Mutational analysis of a nanobody against a Halolamina pyrophosphohydrolase

The target was a pyrimidine (deoxy)nucleoside triphosphate pyrophosphohydrolase from Halolamina, possibly a single domain of the enzyme. The binding site spanned several strands, a short stretch of helix and the surrounding loops.

Target sequence: MSRQFAVTQKAVLFGPERRLLLLENEAGVWELPGGQLHTGEQPVPGLQRAIRETTGLDASVDGPILNSAWEIDEGGAFAAVYRARSPTEQATLAGDHVRAVWLAPDEALERDLNSTQKRAIELAGDS

Starting nanobody (VHH) sequence: EVQLLESGGGEVQPGGSLRLSCAASGFTSSFYITSWYRQAPGKQREWVSVIVSDGSTLYAESVKGRFTISRDNAKNTLYLQMSSLRAEDTAVYYCAKMDLSSLERAIRYWGQGTLVTVKP

Folding the sequences together gives this model.
Amino acid sequence: MSRQFAVTQKAVLFGPERRLLLLENEAGVWELPGGQLHTGEQPVPGLQRAIRETTGLDASVDGPILNSAWEIDEGGAFAAVYRARSPTEQATLAGDHVRAVWLAPDEALERDLNSTQKRAIELAGDS
Amino acid sequence: EVQLLESGGGEVQPGGSLRLSCAASGFTSSFYITSWYRQAPGKQREWVSVIVSDGSTLYAESVKGRFTISRDNAKNTLYLQMSSLRAEDTAVYYCAKMDLSSLERAIRYWGQGTLVTVKP
């Protein structure tokens, strides 16, 4: 039987002032915006939907940066991270997020993020 | 803080049924899974079933067709409907929640467990 993967997509999402968005959830954990890819969705539309659902923002996706996969007891998990742009910083949070901050990349790297997300920020900021 | 509290365990005859509940409080995330595990005396804890945030489910082979995982988001409650119970289903049953938003750093939160005893 094929392994089942839970698939999420995230964005290093830049606003018009070269700041990127980080979200804080109710547990105090910081993360990049995004969400689960649903069965039958294509990656870019799925990421745009997840960003809109969680932040109200319309994102233009520029391209993939990196991906990662790991094992969990229930099967596997997979994450893909993209570079993206928002025309505004006016986020309207929904769901489990309690705070949104727009930070320069070096400021974002000081937050308590997992290493995959930090690496994505580094790669997206190298230009 | 995430808190998980199981209930619904008890003694049952072979072939019987029980419904376990898990009341959850604390945070929810946009990328999470919730699962049932069990631990029989002298055995390692083993995975039983999972429900993903999009509603899809998966079961361990030993329980397929007999157990059904479900949830009620309005009550923030996870269920495990167990039927056709066998002596080997005797275990402490735990619910667990894993917030995958931290990717590889994700941690699993555990309840205290509820005992199910299927008489020989």
């Amino acid at each position: 039987m094929s392994r089942q993967f839970a698939v999420t997509q995230k964005a290093v999402l830049f606003g018009p002032e070269r700041r990127l968005l980080l979200l804080e959830n109710e547990a105090g954990v910081w993360e990049l915006p995004g969400g689960q890819l649903h069965t039958g969705e294509q990656p870019v539309p799925g990421l745009q939907r997840a960003i809109r659902e969680t932040t109200g923002l319309d994102a233009s996706v520029d391209g993939p940066i990196l991906n990662s996969a790991w094992e969990i007891d229930e099967g596997g998990a997979f994450a893909a991270v993209y570079r993206a742009r928002s025309p505004t910083e006016q986020a309207t949070l929904a769901g489990d997020h309690v705070r949104a901050v727009w930070l320069a990349p070096d400021e974002a790297l000081e937050r308590d993020l997992n290493s995959t997300q930090k690496r994505a920020i580094e790669l997206a900021g190298d230009s | 803080e995430v808190q998980l509290l199981e209930s619904g365990g008890g003694e049952v005859q072979p072939g019987g049924s029980l419904r376990l509940s898990c009341a959850a409080s604390g945070f929810t995330s946009s990328f999470y899974i919730t699962s049932w595990y069990r631990q029989a005396p002298g055995k390692q804890r083993e995975w039983v079933s999972v429900i993903v945030s999009d509603g899809s489910t998966l079961y361990a082979e030993s329980v397929k067709g007999r157990f059904t995982i479900s949830r009620d988001n309005a009550k923030n409650t996870l269920y495990l409907q167990m039927s056709s119970l066998r002596a080997e289903d005797t275990a402490v049953y735990y619910c667990a929640k894993m917030d995958l938003s931290s990717l590889e750093r994700a941690i699993r939160y555990w309840g205290q467990g509820t005992l199910v005893t299927v008489k020989p």

Residues were numbered sequentially along each chain, without an antibody numbering scheme. The site combined nonpolar target residues (A6, W70, I72, A79), polar ones (Q36, N114, Q117) and acidic loop residues (E26, D73, E74, D96, D112). All structures and effects on binding were computed, with each outcome judged from a predicted interface rather than measured. Each variant was made from the best design so far, called the parent sequence, and compared with it.

1. The CDR3 mutation R105P was predicted to be deleterious. The arginine had formed a salt bridge with target D112, hydrogen-bonded to the backbone of target L113 and rested against target N114. The variant could not be placed reliably. Besides removing those side-chain contacts, proline may have distorted the loop, since it restricts the backbone and lacks an amide hydrogen.

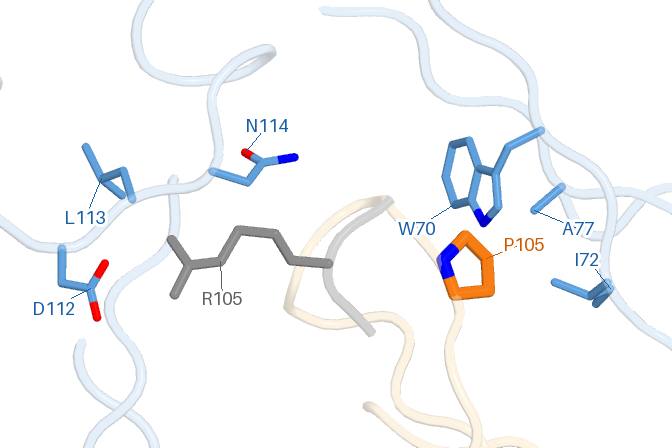
R105P laid onto the earlier design's pose, with the old side chain in gray, the new one in orange and target residues, including D112, L113 and N114, in blue. Only one of the repeated predictions is pictured each time, with dashes for its possible hydrogen bonds; the text goes by what most predictions agree on, which may be fewer bonds.

2. With R108K, also in CDR3, the modelled interaction became weaker. R108 had paired with target D73 and E74, and the lysine variant had no dependable binding geometry. Because lysine keeps the positive charge, the result suggested a need for arginine's reach or its broad, hydrogen-bonding guanidinium group.

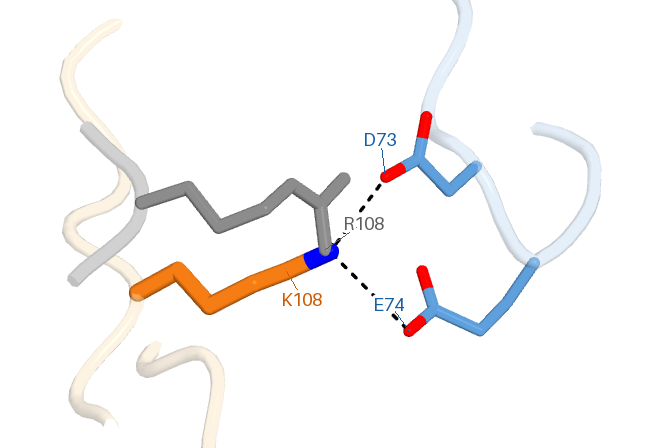
R108K beside target D73 and E74.

3. S35Y in CDR1 lowered the predicted affinity. The serine had hydrogen-bonded to target E74, whereas the variant's position on the target was uncertain. Tyrosine also has a hydroxyl, but its ring was probably too bulky for this spot.

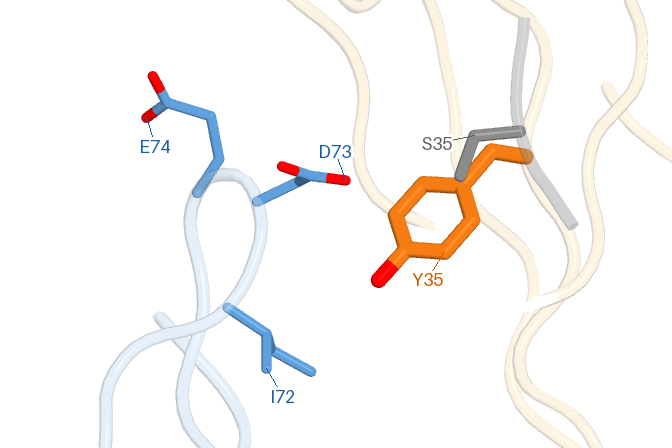
S35Y with target I72, D73 and E74.

4. Combining F27N in CDR1 with D54T in CDR2 had a negative predicted effect. Binder F27 had only grazed target E26, as had binder D54 target Q36, and no trustworthy complex emerged for the variant. Such slight contacts did not explain the loss, and neither mutation could be singled out.

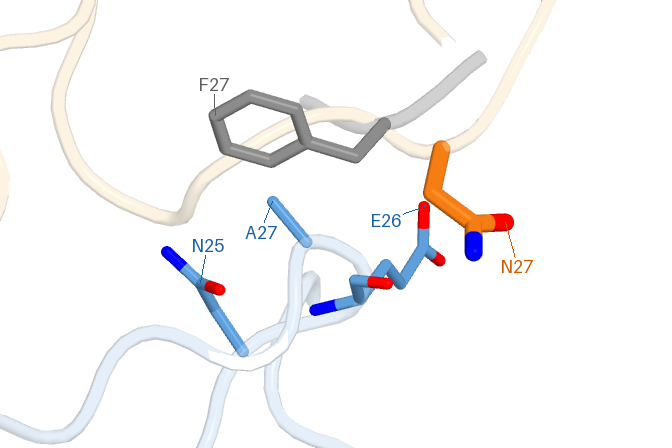
F27N laid onto the earlier design's pose, near target N25, E26 and A27.

5. S30Y in CDR1 was predicted to be neutral. The serine had lain at the fringe of target D96 and H97, while the tyrosine packed against target T54 and H97. Binder R105 lost its hydrogen bond to the target L113 backbone, perhaps offsetting the added packing. The starting design remained the parent sequence.

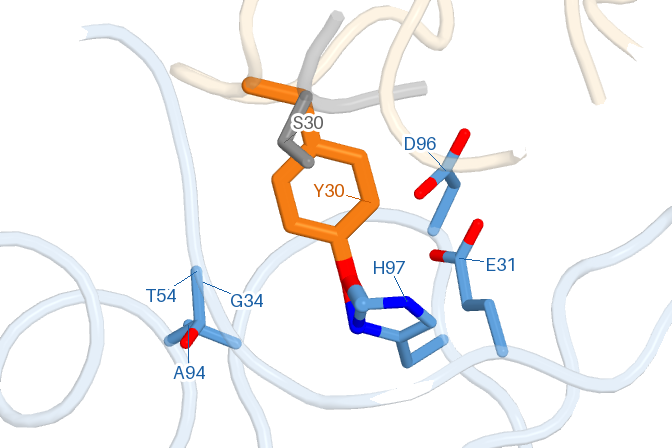
S30Y among target residues including T54, D96 and H97.

6. I33W in CDR1 strengthened the modelled interaction. Isoleucine had contacted target E74, and the larger indole extended this to target Q4, F5, A6 and I72, probably burying more nonpolar surface. CDR3 also adjusted: binder L100 met target T8, binder S101 met target E31, and binder L103 exchanged target N114 for K10. This variant became the parent sequence.

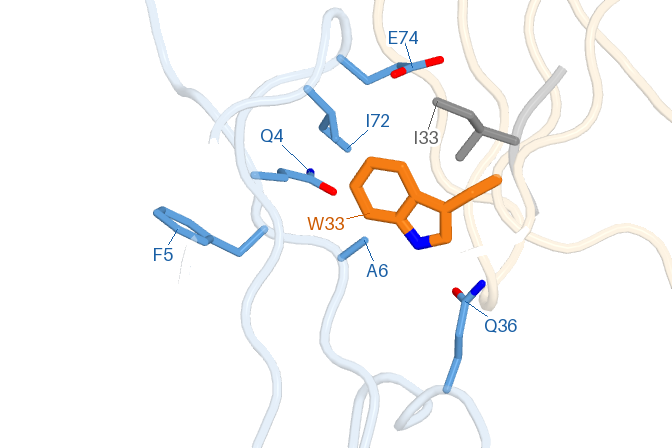
I33W with target Q4, F5, A6, I72 and E74.

7. The CDR3 variant R108T was expected to be a far weaker binder. In the current parent sequence, R108 formed a salt bridge with target E74, which a short, uncharged threonine could not reproduce. That loss plausibly explained why no reliable binding mode was found.

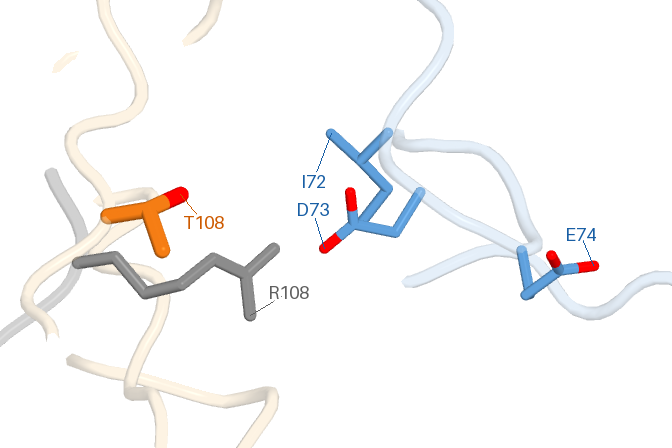
R108T near target I72, D73 and E74.

8. Y32D in CDR1 left the predicted affinity about the same and was not kept. The tyrosine had merely brushed target Q36, and the aspartate was similarly peripheral to target Q36 and H38. Binder W33 lost contact with target I72 at little apparent cost.

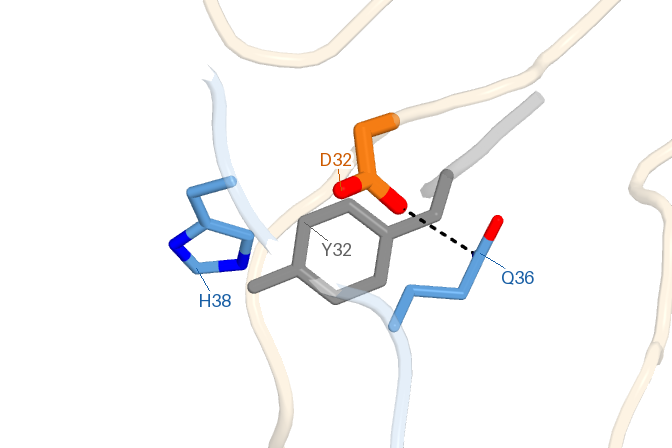
Y32D beside target Q36 and H38.

9. S101G in CDR3 was predicted to be beneficial. The serine had rested against target E31, whereas the glycine used its backbone to hydrogen-bond with target K10. Removing the side chain may have given the loop the room or flexibility to approach that lysine. S101G joined I33W in the parent sequence.

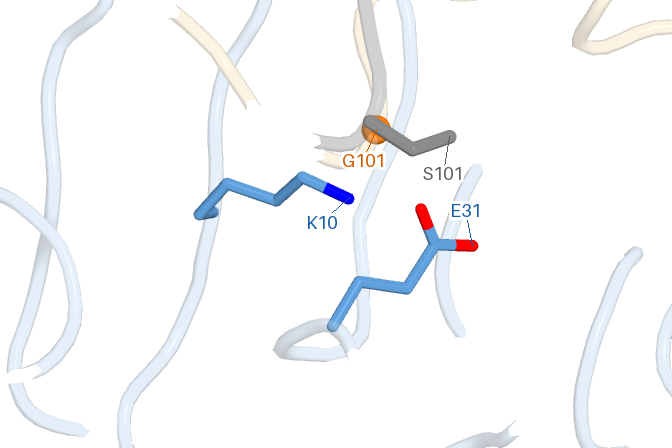
S101G with target K10 and E31.

10. Together, S30I in CDR1 and D54E in CDR2 had a neutral predicted effect. Neither residue at binder position 30 engaged the target consistently. The glutamate preserved the aspartate's packing against target T39 and added a hydrogen bond to it through the binder backbone. Binder T28 and W47, however, lost contact with target G95 and D73, respectively. Neither mutation was retained.

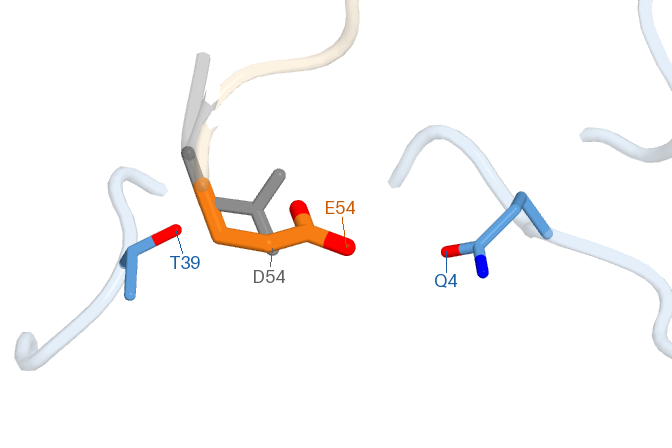
D54E near target Q4 and T39.

11. With F31N in CDR1, the modelled interaction was about as strong as before. Phenylalanine had no persistent contact in this parent sequence, while asparagine hydrogen-bonded to target H38 and E53. Binder D54, L58 and K97 gained interactions with target T39, Q4 and D96, respectively, but binder T28 left target G95 and binder Y32 left target H38. The changes apparently balanced, and the parent sequence stood.

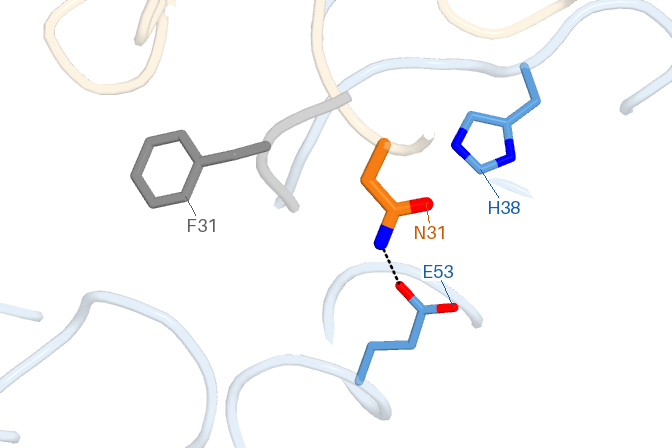
F31N with target H38 and E53, the old binder laid onto the new pose.

12. S35H in CDR1 with V50N in CDR2 gave a much lower predicted affinity. Histidine touched target E74 but lacked the serine's hydrogen bond to it. Asparagine kept the valine's packing against that glutamate and added a hydrogen bond. Binder D54 gained a bond to target T39, but binder W47 lost target D73 and binder L100 lost target T8 and Q36. Crowding or altered polarity around target E74 was a plausible cause, though the two mutations were not separated.

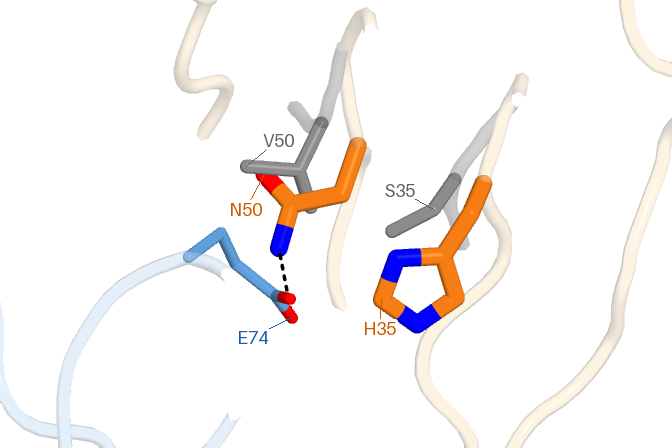
S35H and V50N around target E74.

13. R108Q in CDR3 was predicted to be strongly deleterious. The arginine had bridged to target D73 and E74, and the variant had no well-defined placement. Glutamine is fairly long and donates hydrogen bonds, so polarity without charge appeared insufficient for this acidic loop.

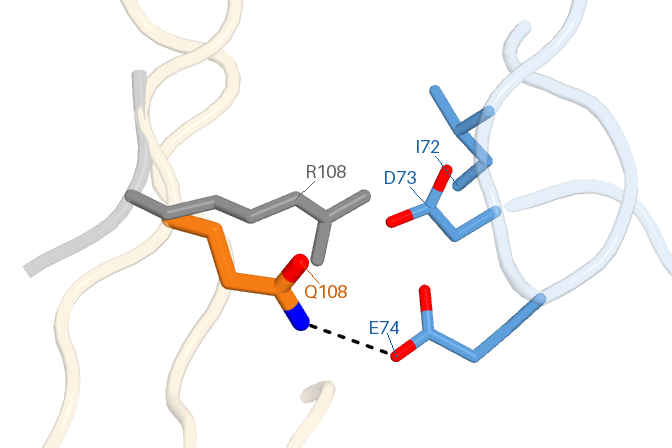
R108Q beside target I72, D73 and E74.

14. W33L in CDR1 and M98L in CDR3 together raised the predicted affinity. Binder L33 kept target A6 and E74 but gave up F5 and I72, while binder L98 lay against target I72 as methionine had. Binder F31 gained packing with target G34 and G35 and a backbone hydrogen bond to target Q36, although binder Y32, D54 and L100 lost some packing. The leucines may have let CDR1 settle differently, but neither could be credited alone. Both entered the parent sequence.

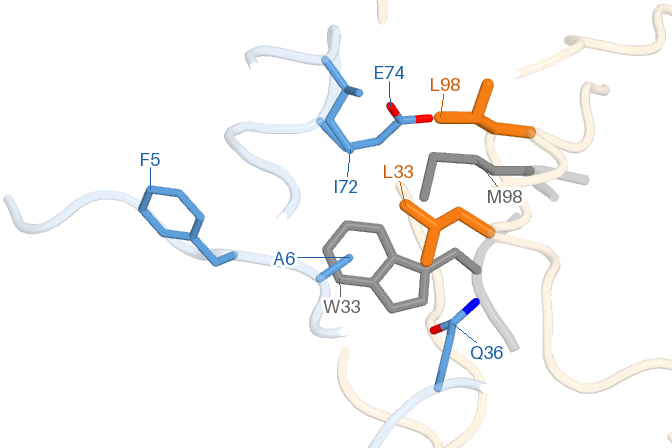
W33L and M98L with target F5, A6, Q36, I72 and E74.

15. The CDR1 pair F27R and F31N had a positive predicted effect. Where F27 had made no lasting contact, R27 lay along target E26, G95 and D96, its backbone hydrogen-bonding to E26. This acidic patch may have suited a positive side chain. Binder N31 kept the contact with target G35 and the backbone bond to target Q36, but shed the ring's packing with target K10, G34 and H97. The backbones of binder T28 and G101 gained hydrogen bonds to target D96 and Q117, respectively. Both mutations were carried forward.

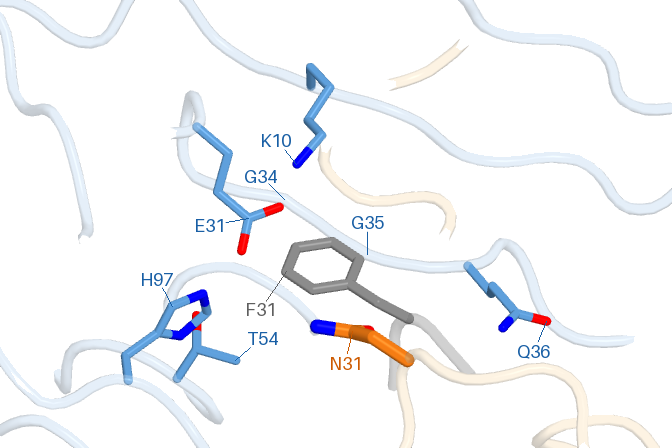
F31N among target residues including K10, G34, G35, Q36 and H97.

16. R27H in CDR1 with R108T in CDR3 made the modelled interaction far weaker. Histidine preserved the contacts with target E26 and D96, but threonine offered nothing in place of the salt bridges to target D73 and E74. Among other shifts, binder N31 and R105 lost hydrogen bonds to target Q36 and L113, respectively. Given variant 7, R108T was the likelier cause.

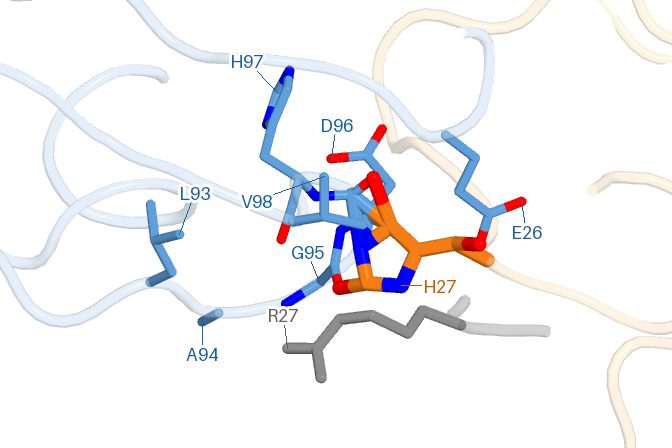
R27H near target residues including E26, G95 and D96.

17. R27F in CDR1 with R105N in CDR3 was predicted to be neutral and was not adopted. Phenylalanine only skimmed target D96, losing the arginine's contacts with target E26 and G95, and binder T28 and N31 lost their backbone bonds. Asparagine gave up target D112 and L113 but hydrogen-bonded to target N114. The contacts did not explain why these losses cost so little.

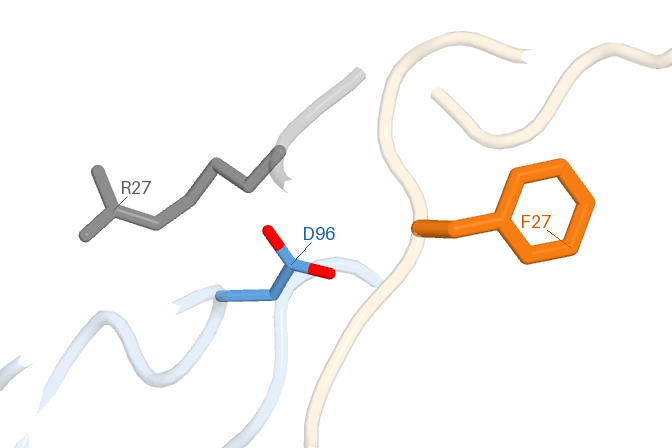
R27F with target D96, the old binder laid onto the new pose.

The best design was variant 15, which differed from the start by F27R, F31N, I33L, M98L and S101G. It was expected to be a far stronger binder than the starting nanobody, and its interface was predicted with confidence.

Final sequence: EVQLLESGGGEVQPGGSLRLSCAASGRTSSNYLTSWYRQAPGKQREWVSVIVSDGSTLYAESVKGRFTISRDNAKNTLYLQMSSLRAEDTAVYYCAKLDLGSLERAIRYWGQGTLVTVKP

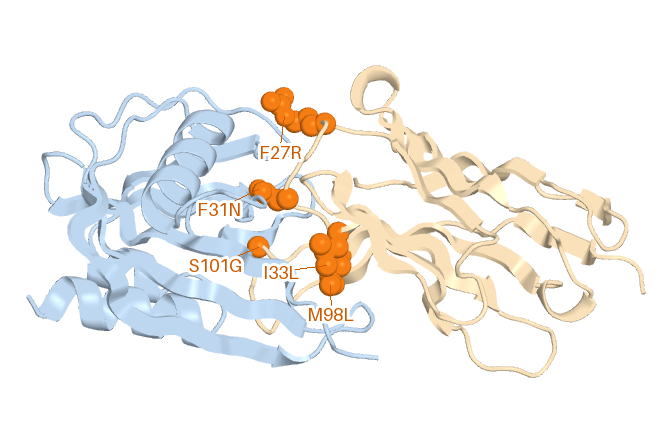
The whole final complex, with the target in pale blue, the binder in pale orange and side chains that differ from the start as orange spheres.

Above all, the predictions favored arginine at binder position 108, facing target D73 and E74. Binder S35, Y37, W47 and V50 surrounded the same acidic loop. In CDR3, the preferred design had glycine at 101, with its backbone bonded to target K10 and Q117. Nonpolar L103 and hydrogen-bonding E104 of the binder engaged the region around target W70 and T116, although neither was varied.

Leucines at binder positions 33 and 98 were favored as a pair near target A6 and I72. So were binder R27 and N31, near target D96 and Q36, although the arginines at binder positions 27 and 105 could be replaced together with little predicted change. Binder positions 30 and 32 tolerated the mutations tried. The predictions argued against lysine, glutamine or threonine at binder position 108, proline at 105 and bulky rings at 35, as well as the combination of F27N and D54T.